# Reshaping a minibinder's interface with a flavodoxin-like protein

The target, a flavodoxin-like domain-containing protein from Pseudomonadota: MATKLKNLLIVHHSRSGTVHRMAEAVIAGASICENIHLETLNPLHASIKAVKKADAIIIGTPENFGYMSGAVKFFFEEIYYECLDSSRGLPYALFVAAGNDGNGAVSSIERIIKGLGWKAVAEPIISRDGITENTLENCRELGMTLSEGLELGLY

The starting binder, 66 residues long: MTPPERIAALKGEAQMKMDEQFGFMKLARAADEAGDKKAYAAHRAEVRRLLGEIHDIMLEVTRLKQ

In silico complex, binder last:
């Protein structure tokens, strides 16, 4: 009676600041489901294996110069062609610490995701005013949404 | 209703609530972009309510599998 847990992959680079606090909240929300294997990944240490195992992925980035961070861009460059055929339909969600309004980071990621064929299963969480209780609560809800969806087999 | 049939029904209900909360999140984002704080708060309250209901469904599905 082997039971394979669903894998939720959370990709973020930050060790401090707004993205880090958002990532902590996402992880806390996702941890509510005991039957989900939760993995975090530093985008600078991209893992094709981790992406291929993932049943859903959440990507966090600051908005730098109107785009995703260089670390997240590097992640996509490393995994794109190796995961292109195997990851179609992968459920994903985003969280962004805005530099401007956050939309540049979202659109830059979504352009790559269109080629990969991943499926948006939540609206992006964008922090425009730094760390607020609303932002952290929204991030907790994002993590909970993804993990419960996986637990219930909704994706 | 047998336990497998009830689990399937609960998962269908959860799917409908998940789709509904996603719709409210889109409305909340639009309200935020428009600066409409009252509409934002109302849409976020609907999201929280629906997520709570989905959580309750998850607990019941887990119970039925035991």
């Amino acid at each position: 009676m082997a039971t394979k847990l669903k894998n939720l992959l959370i990709v973020h680079h930050s060790r401090s600041g707004t993205v880090h606090r958002m990532a902590e909240a996402v992880i806390a929300g996702a941890s509510i489901c005991e039957n989900i294997h939760l993995e975090t990944l530093n985008p600078l240490h991209a893992s094709i294996k981790a992406v291929k195992k993932a049943d859903a992925i959440i990507i966090g980035t600051p908005e730098n110069f109107g785009y995703m961070s260089g670390a997240v861009k590097f992640f996509f460059e490393e995994i794109y062609y190796e995961c292109l055929d195997s990851s179609r339909g992968l459920p994903y969600a985003l969280f962004v610490a805005a530099g401007n309004d956050g939309n540049g980071a979202v659109s830059s990621i979504e352009r790559i995701i269109k080629g990969l064929g991943w499926k948006a299963v939540a609206e992006p969480i964008i922090s425009r005013d730094g760390i607020t209780e609303n932002t952290l609560e929204n991030c907790r809800e994002l993590g909970m949404t993804l993990s419960e969806g996986l637990e219930l087999g909704l994706y | 209703m047998t336990p497998p049939e009830r689990i399937a029904a609960l998962k269908g209900e959860a799917q409908m609530k998940m789709d509904e909360q996603f719709g409210f999140m889109k409305l909340a984002r639009a309200a935020d972009e428009a600066g409409d704080k009252k509409a934002y708060a109302a849409h976020r309250a609907e999201v929280r309510r629906l997520l709570g209901e989905i959580h309750d469904i998850m607990l019941e599905v887990t119970r039925l599998k035991q």

The binder lays two helices across the target. Helix 1 covers the target's Val121 to Pro124 loop and reaches Arg128. Helix 2 follows a target helix bearing Glu137, Glu141 and Glu148, then meets Leu152.

All structures are modelled, and every statement about binding is a prediction from those models, never a measurement. Each variant changes the binder and is compared with the reference, the best design so far.

## Along the acidic helix

Changing arginine 44 to phenylalanine makes predicted binding much weaker. This helix 2 arginine forms a hydrogen bond with target Asn138 and a salt bridge with Glu141. A phenyl ring can form neither, but with no reliable pose for the variant, the cause stays open.

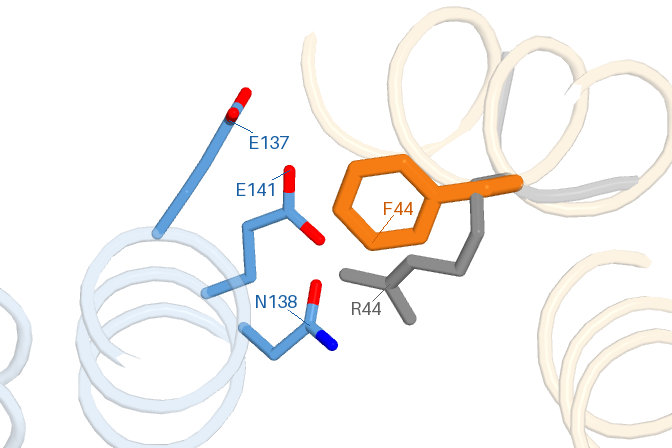
Arginine 44 to phenylalanine, overlaid on the reference pose near Glu137, Asn138 and Glu141, with the old side chain gray, the new one orange and target residues blue. Each close-up shows one of several predicted models, with close polar atoms joined by dashes; only those that persist from model to model count as bonds in the text.

Alanine 14 to leucine with methionine 58 to glutamate gives far lower predicted affinity. In the reference, Ala14 on helix 1 touches target Leu154, while Met58 on helix 2 lies against Cys33, Glu148, Glu151 and Leu152. The variant's placement is uncertain; crowding by leucine or repulsion between glutamates could be responsible.

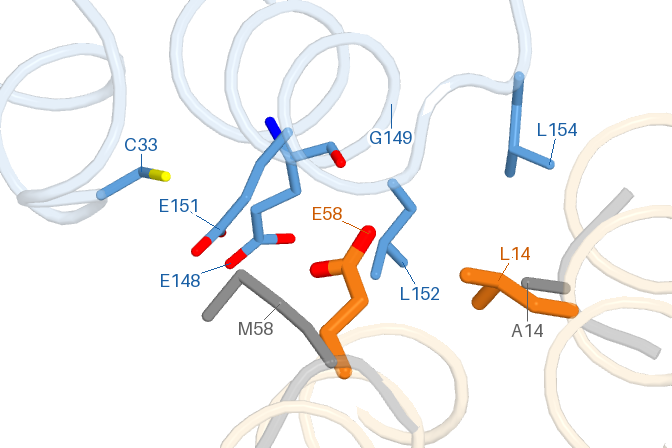
Alanine 14 to leucine and methionine 58 to glutamate, with target Glu148, Glu151, Leu152 and Leu154.

With phenylalanine 22 to tyrosine and arginine 44 to tryptophan, predicted binding is much stronger. Tyr22 keeps the helix 1 contacts with target Val121, Ala122 and Glu123 and adds Ala120. Trp44 gives up arginine's polar bonds but rests against target Ile125, Asn138 and Glu141, and binder Gln21 gains a hydrogen bond to target Thr145. Broader packing may explain the gain, though neither change can be credited alone. This becomes the reference.

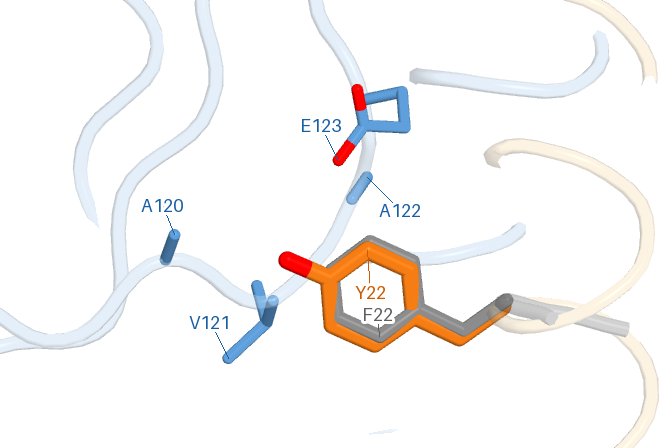
Phenylalanine 22 to tyrosine beside target Ala120 to Glu123.

Predicted affinity falls steeply with glutamine 21 to serine and isoleucine 54 to methionine. Serine may be too short to reach target Thr145, and flexible methionine may fit against Glu148 less well than branched isoleucine. No dependable pose emerges to test either idea.

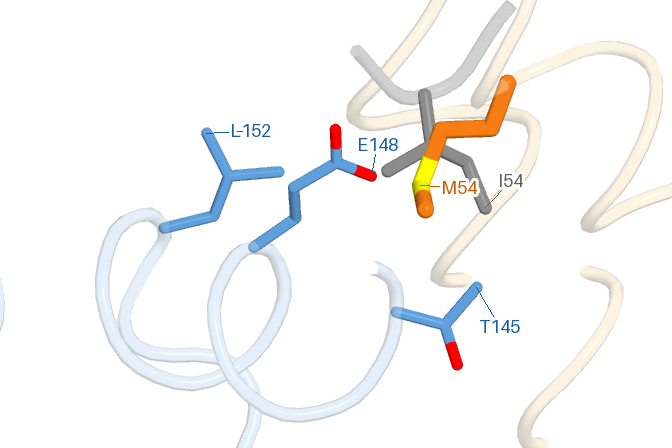
Isoleucine 54 to methionine near target Thr145, Glu148 and Leu152.

Leucine 51 to glutamine, on its own, leaves predicted binding far weaker. Leu51 sits in the middle of helix 2, against target Glu141, Met144 and Thr145. The variant cannot be placed confidently, but a polar amide probably suits this patch poorly: even a glutamate offers a nonpolar stem to pack against.

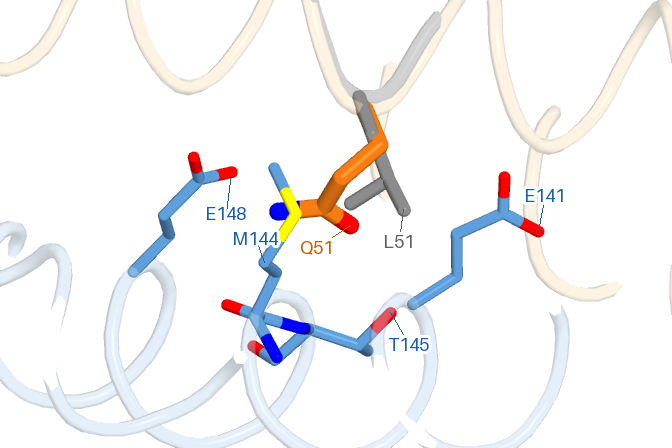
Leucine 51 to glutamine, overlaid on the reference pose by target Glu141, Met144 and Thr145.

## Around the target's loop and its neighbours

Lysine 26 to alanine plus tyrosine 40 to tryptophan sharply lowers predicted affinity. Binder Lys26 leans on target Glu123, and Tyr40 hydrogen-bonds to Asn138. The changes remove a long positive side chain and a hydroxyl; either loss could matter, and the resulting pose is unreliable.

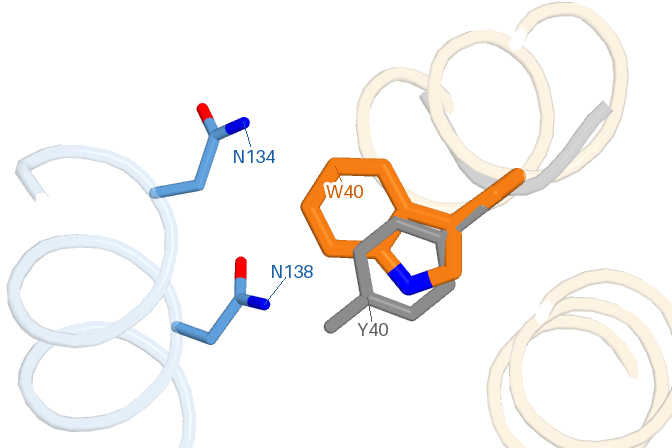
Tyrosine 40 to tryptophan, overlaid on the reference pose near target Asn134 and Asn138.

For tyrosine 22 to phenylalanine with aspartate 32 to alanine, predicted binding is much weaker. Phe22 touches the same target loop residues as tyrosine, whereas Ala32 loses the salt bridge to target Arg128 and scarcely reaches it. Binder Lys26, Arg29 and Trp44 also lose some packing. The missing charge pair is the likelier cause, although it is not tested alone.

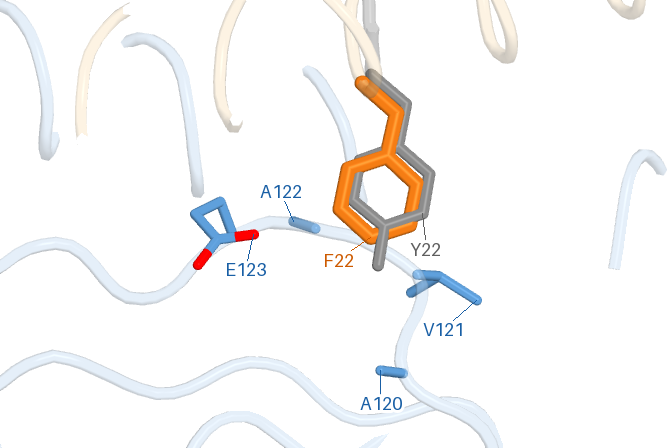
Tyrosine 22 to phenylalanine against target Ala120 to Glu123.

Arginine 48 to lysine and methionine 58 to isoleucine together give much lower predicted affinity. Arg48, on helix 2, bridges both Glu137 and Glu141 of the target. The variant docks differently, with Lys48 against target Glu123 and Ile58 against Thr145, Glu148 and Leu154. Keeping the charge and hydrophobicity of these positions does not preserve the pose, perhaps because shape matters too.

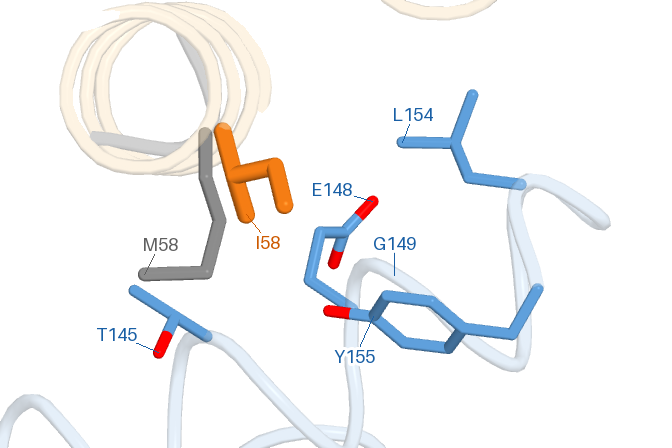
Methionine 58 to isoleucine, with the old binder overlaid on the new pose near target Thr145, Glu148 and Leu154.

Predicted binding weakens greatly with tyrosine 22 to leucine and methionine 25 to serine. Of the target loop, Leu22 retains only Ala122, and Ser25 keeps Glu123 but loses Ala122. Hydrogen bonds from binder Gln21 to target Thr145 and from binder Arg29 to target Asn103 also disappear. The smaller side chains appear to leave the loop poorly covered.

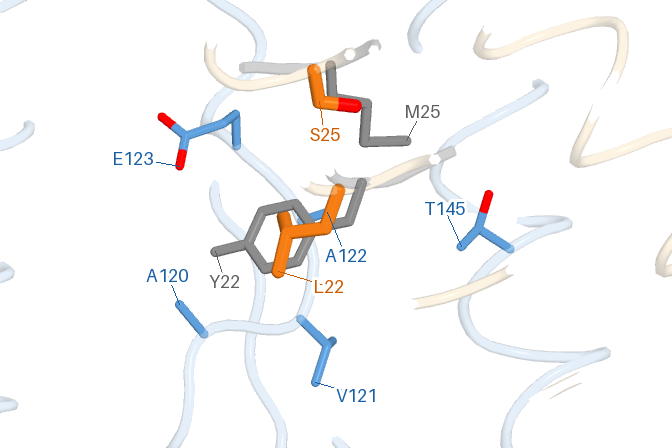
Tyrosine 22 to leucine and methionine 25 to serine, with target Ala120 to Glu123 and Thr145.

Leucine 51 to valine with histidine 55 to glutamine brings a large drop in predicted affinity. Valine is nonpolar but may fall short of target Met144, and glutamine may not reproduce histidine's hydrogen bond to Glu148. These remain guesses, since the pose is uncertain.

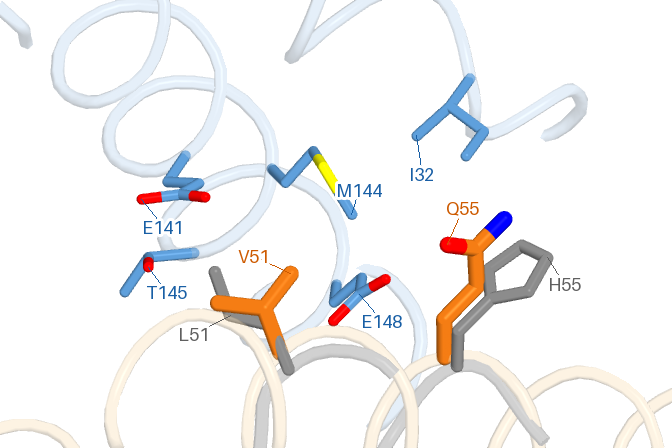
Leucine 51 to valine and histidine 55 to glutamine, overlaid on the reference pose by target Glu141, Met144, Thr145 and Glu148.

Under tyrosine 22 to tryptophan and leucine 51 to asparagine, predicted binding is far weaker. No trustworthy pose results. The larger ring may crowd the target loop, while asparagine, like glutamine earlier, puts an amide where leucine supplied nonpolar packing.

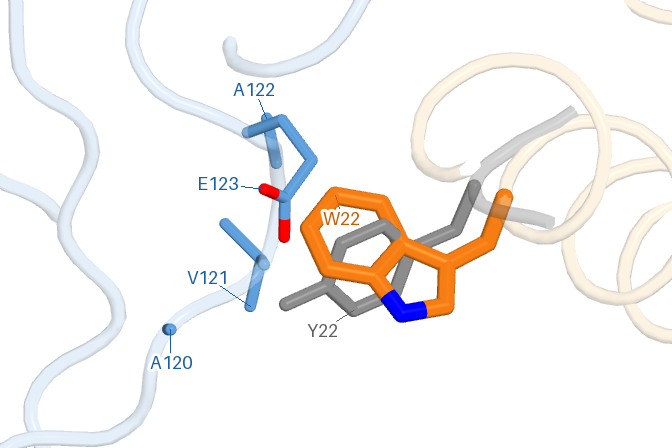
Tyrosine 22 to tryptophan, overlaid on the reference pose beside target Ala120 to Glu123.

## The rim and the Glu148 region

Glutamate 33 to aspartate with valine 61 to aspartate lowers predicted affinity. Binder Glu33 only grazes target Asn103 and Arg128; Asp33 forms a salt bridge with Arg128, but binder Arg29 now lies close to that same positive charge. Asp61 still touches target Leu152, placing a charge against a nonpolar side chain. These costs may outweigh the new bridge.

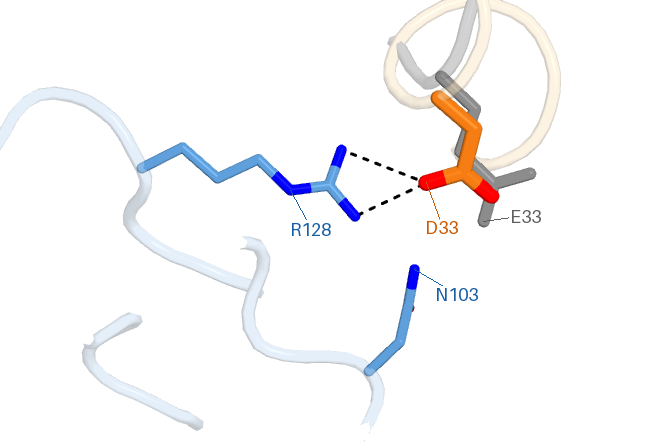
Glutamate 33 to aspartate near target Asn103 and Arg128.

Predicted binding is much weaker after isoleucine 54 to glutamate and lysine 65 to glutamate. Ile54 contacts target Glu148, so an acid here invites repulsion, whereas Lys65 merely brushes target Met1. That makes position 54 the likelier culprit, though there is no credible pose to confirm it.

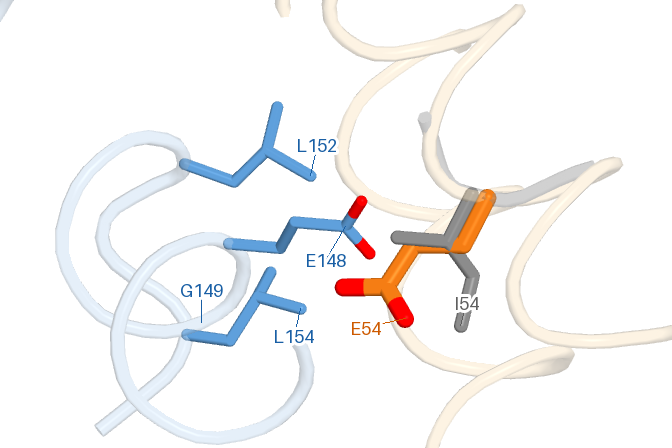
Isoleucine 54 to glutamate, overlaid on the reference pose near target Glu148, Leu152 and Leu154.

Valine 61 to isoleucine leaves predicted affinity essentially unchanged. Near the end of helix 2, valine packs against target Leu152, while isoleucine makes only glancing contact. This edge seems to tolerate either, and the reference keeps valine.

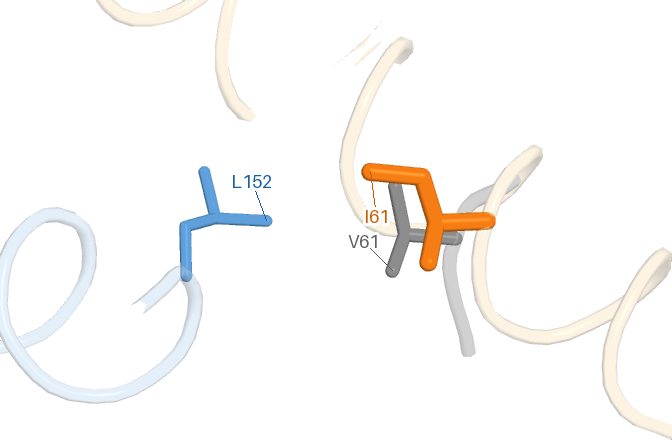
Valine 61 to isoleucine beside target Leu152.

Combining leucine 51 to methionine with histidine 55 to arginine makes predicted binding far weaker. The binder shifts: Met51 moves to target Ala122, and Arg55 trades the Glu148 hydrogen bond for a salt bridge with Glu141 and contact with Thr145. The new charge pair apparently cannot make up for the original fit.

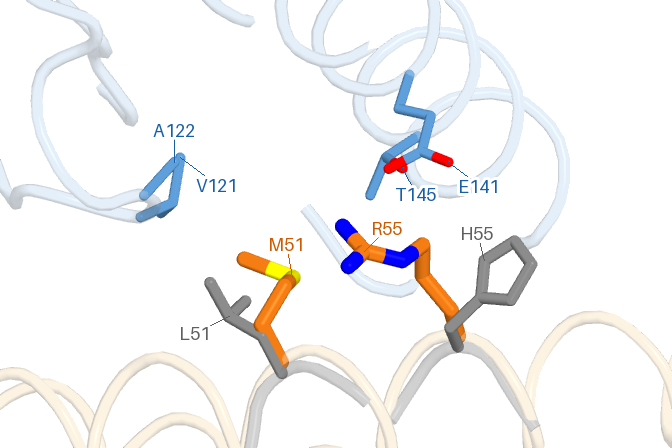
Leucine 51 to methionine and histidine 55 to arginine, with the old binder overlaid on the new pose near target Ala122, Glu141 and Thr145.

Tyrosine 22 to phenylalanine with tryptophan 44 to asparagine raises predicted affinity. Phe22 keeps tyrosine's loop contacts, while Asn44 sheds tryptophan's packing and hardly touches target Asn138. Binder Met18 and His55 gain packing on target Glu148, as Ile54 loses it and Arg48 packs less on Glu137. These contacts do not readily explain the gain.

This becomes the reference. It differs from the start only at position 44, so asparagine there is preferred to arginine, and the original salt bridge is dispensable.

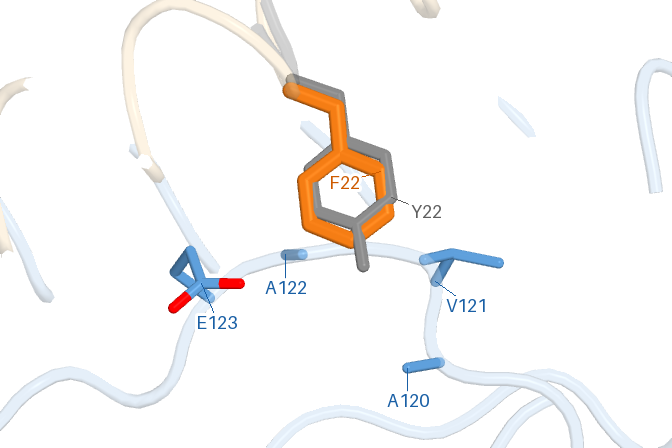
Tyrosine 22 to phenylalanine alongside target Ala120 to Glu123.

With methionine 58 to arginine, predicted binding is much stronger. Arg58 keeps methionine's contacts with target Cys33, Glu148, Glu151 and Leu152 and adds a salt bridge to Glu148; binder His55 also reaches target Ile32. Arginine probably succeeds by joining a long packing stem to a complementary charge, a combination that neither glutamate nor isoleucine offers. This becomes the reference.

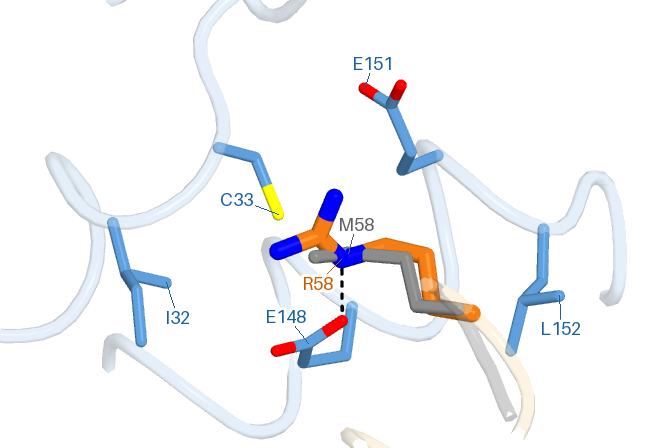
Methionine 58 to arginine among target Ile32, Cys33, Glu148, Glu151 and Leu152.

## The interface as a whole

The best design carries arginine 44 to asparagine and methionine 58 to arginine, and its predicted affinity is far higher than that of the start: MTPPERIAALKGEAQMKMDEQFGFMKLARAADEAGDKKAYAAHNAEVRRLLGEIHDIRLEVTRLKQ

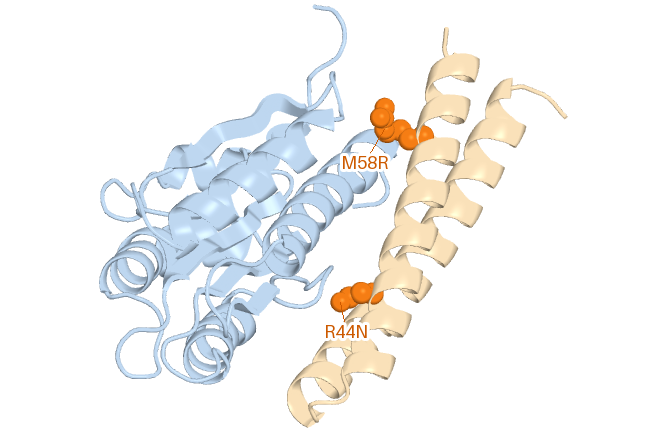
The final complex, with the target pale blue, the binder pale orange and side chains that differ from the start as orange spheres.

On helix 2, the predictions favor long positive side chains facing the target's acids: Arg48 for Glu137 and Glu141, and Arg58 for Glu148. Between them, they favor nonpolar Leu51 against target Met144 and Thr145, supported by Ile54 and hydrogen-bonding His55. Position 44 does best as a small, lightly engaged asparagine, and position 61 accepts valine or isoleucine.

On helix 1, they favor phenylalanine or tyrosine at 22, with Met25, to cover the target loop. The modelled polar anchors pair binder Gln21 with target Thr145, Arg29 with Asn103 and Glu123, Asp32 with Arg128, and helix 2's Tyr40 with Asn138. Support for many of these comes only from paired changes or from the structure itself.

The predictions argue against acids at 54, 58 or 61, amides at 51, phenylalanine at 44, and smaller side chains over the loop. They favor a new salt bridge where it comes with the existing packing and pose intact.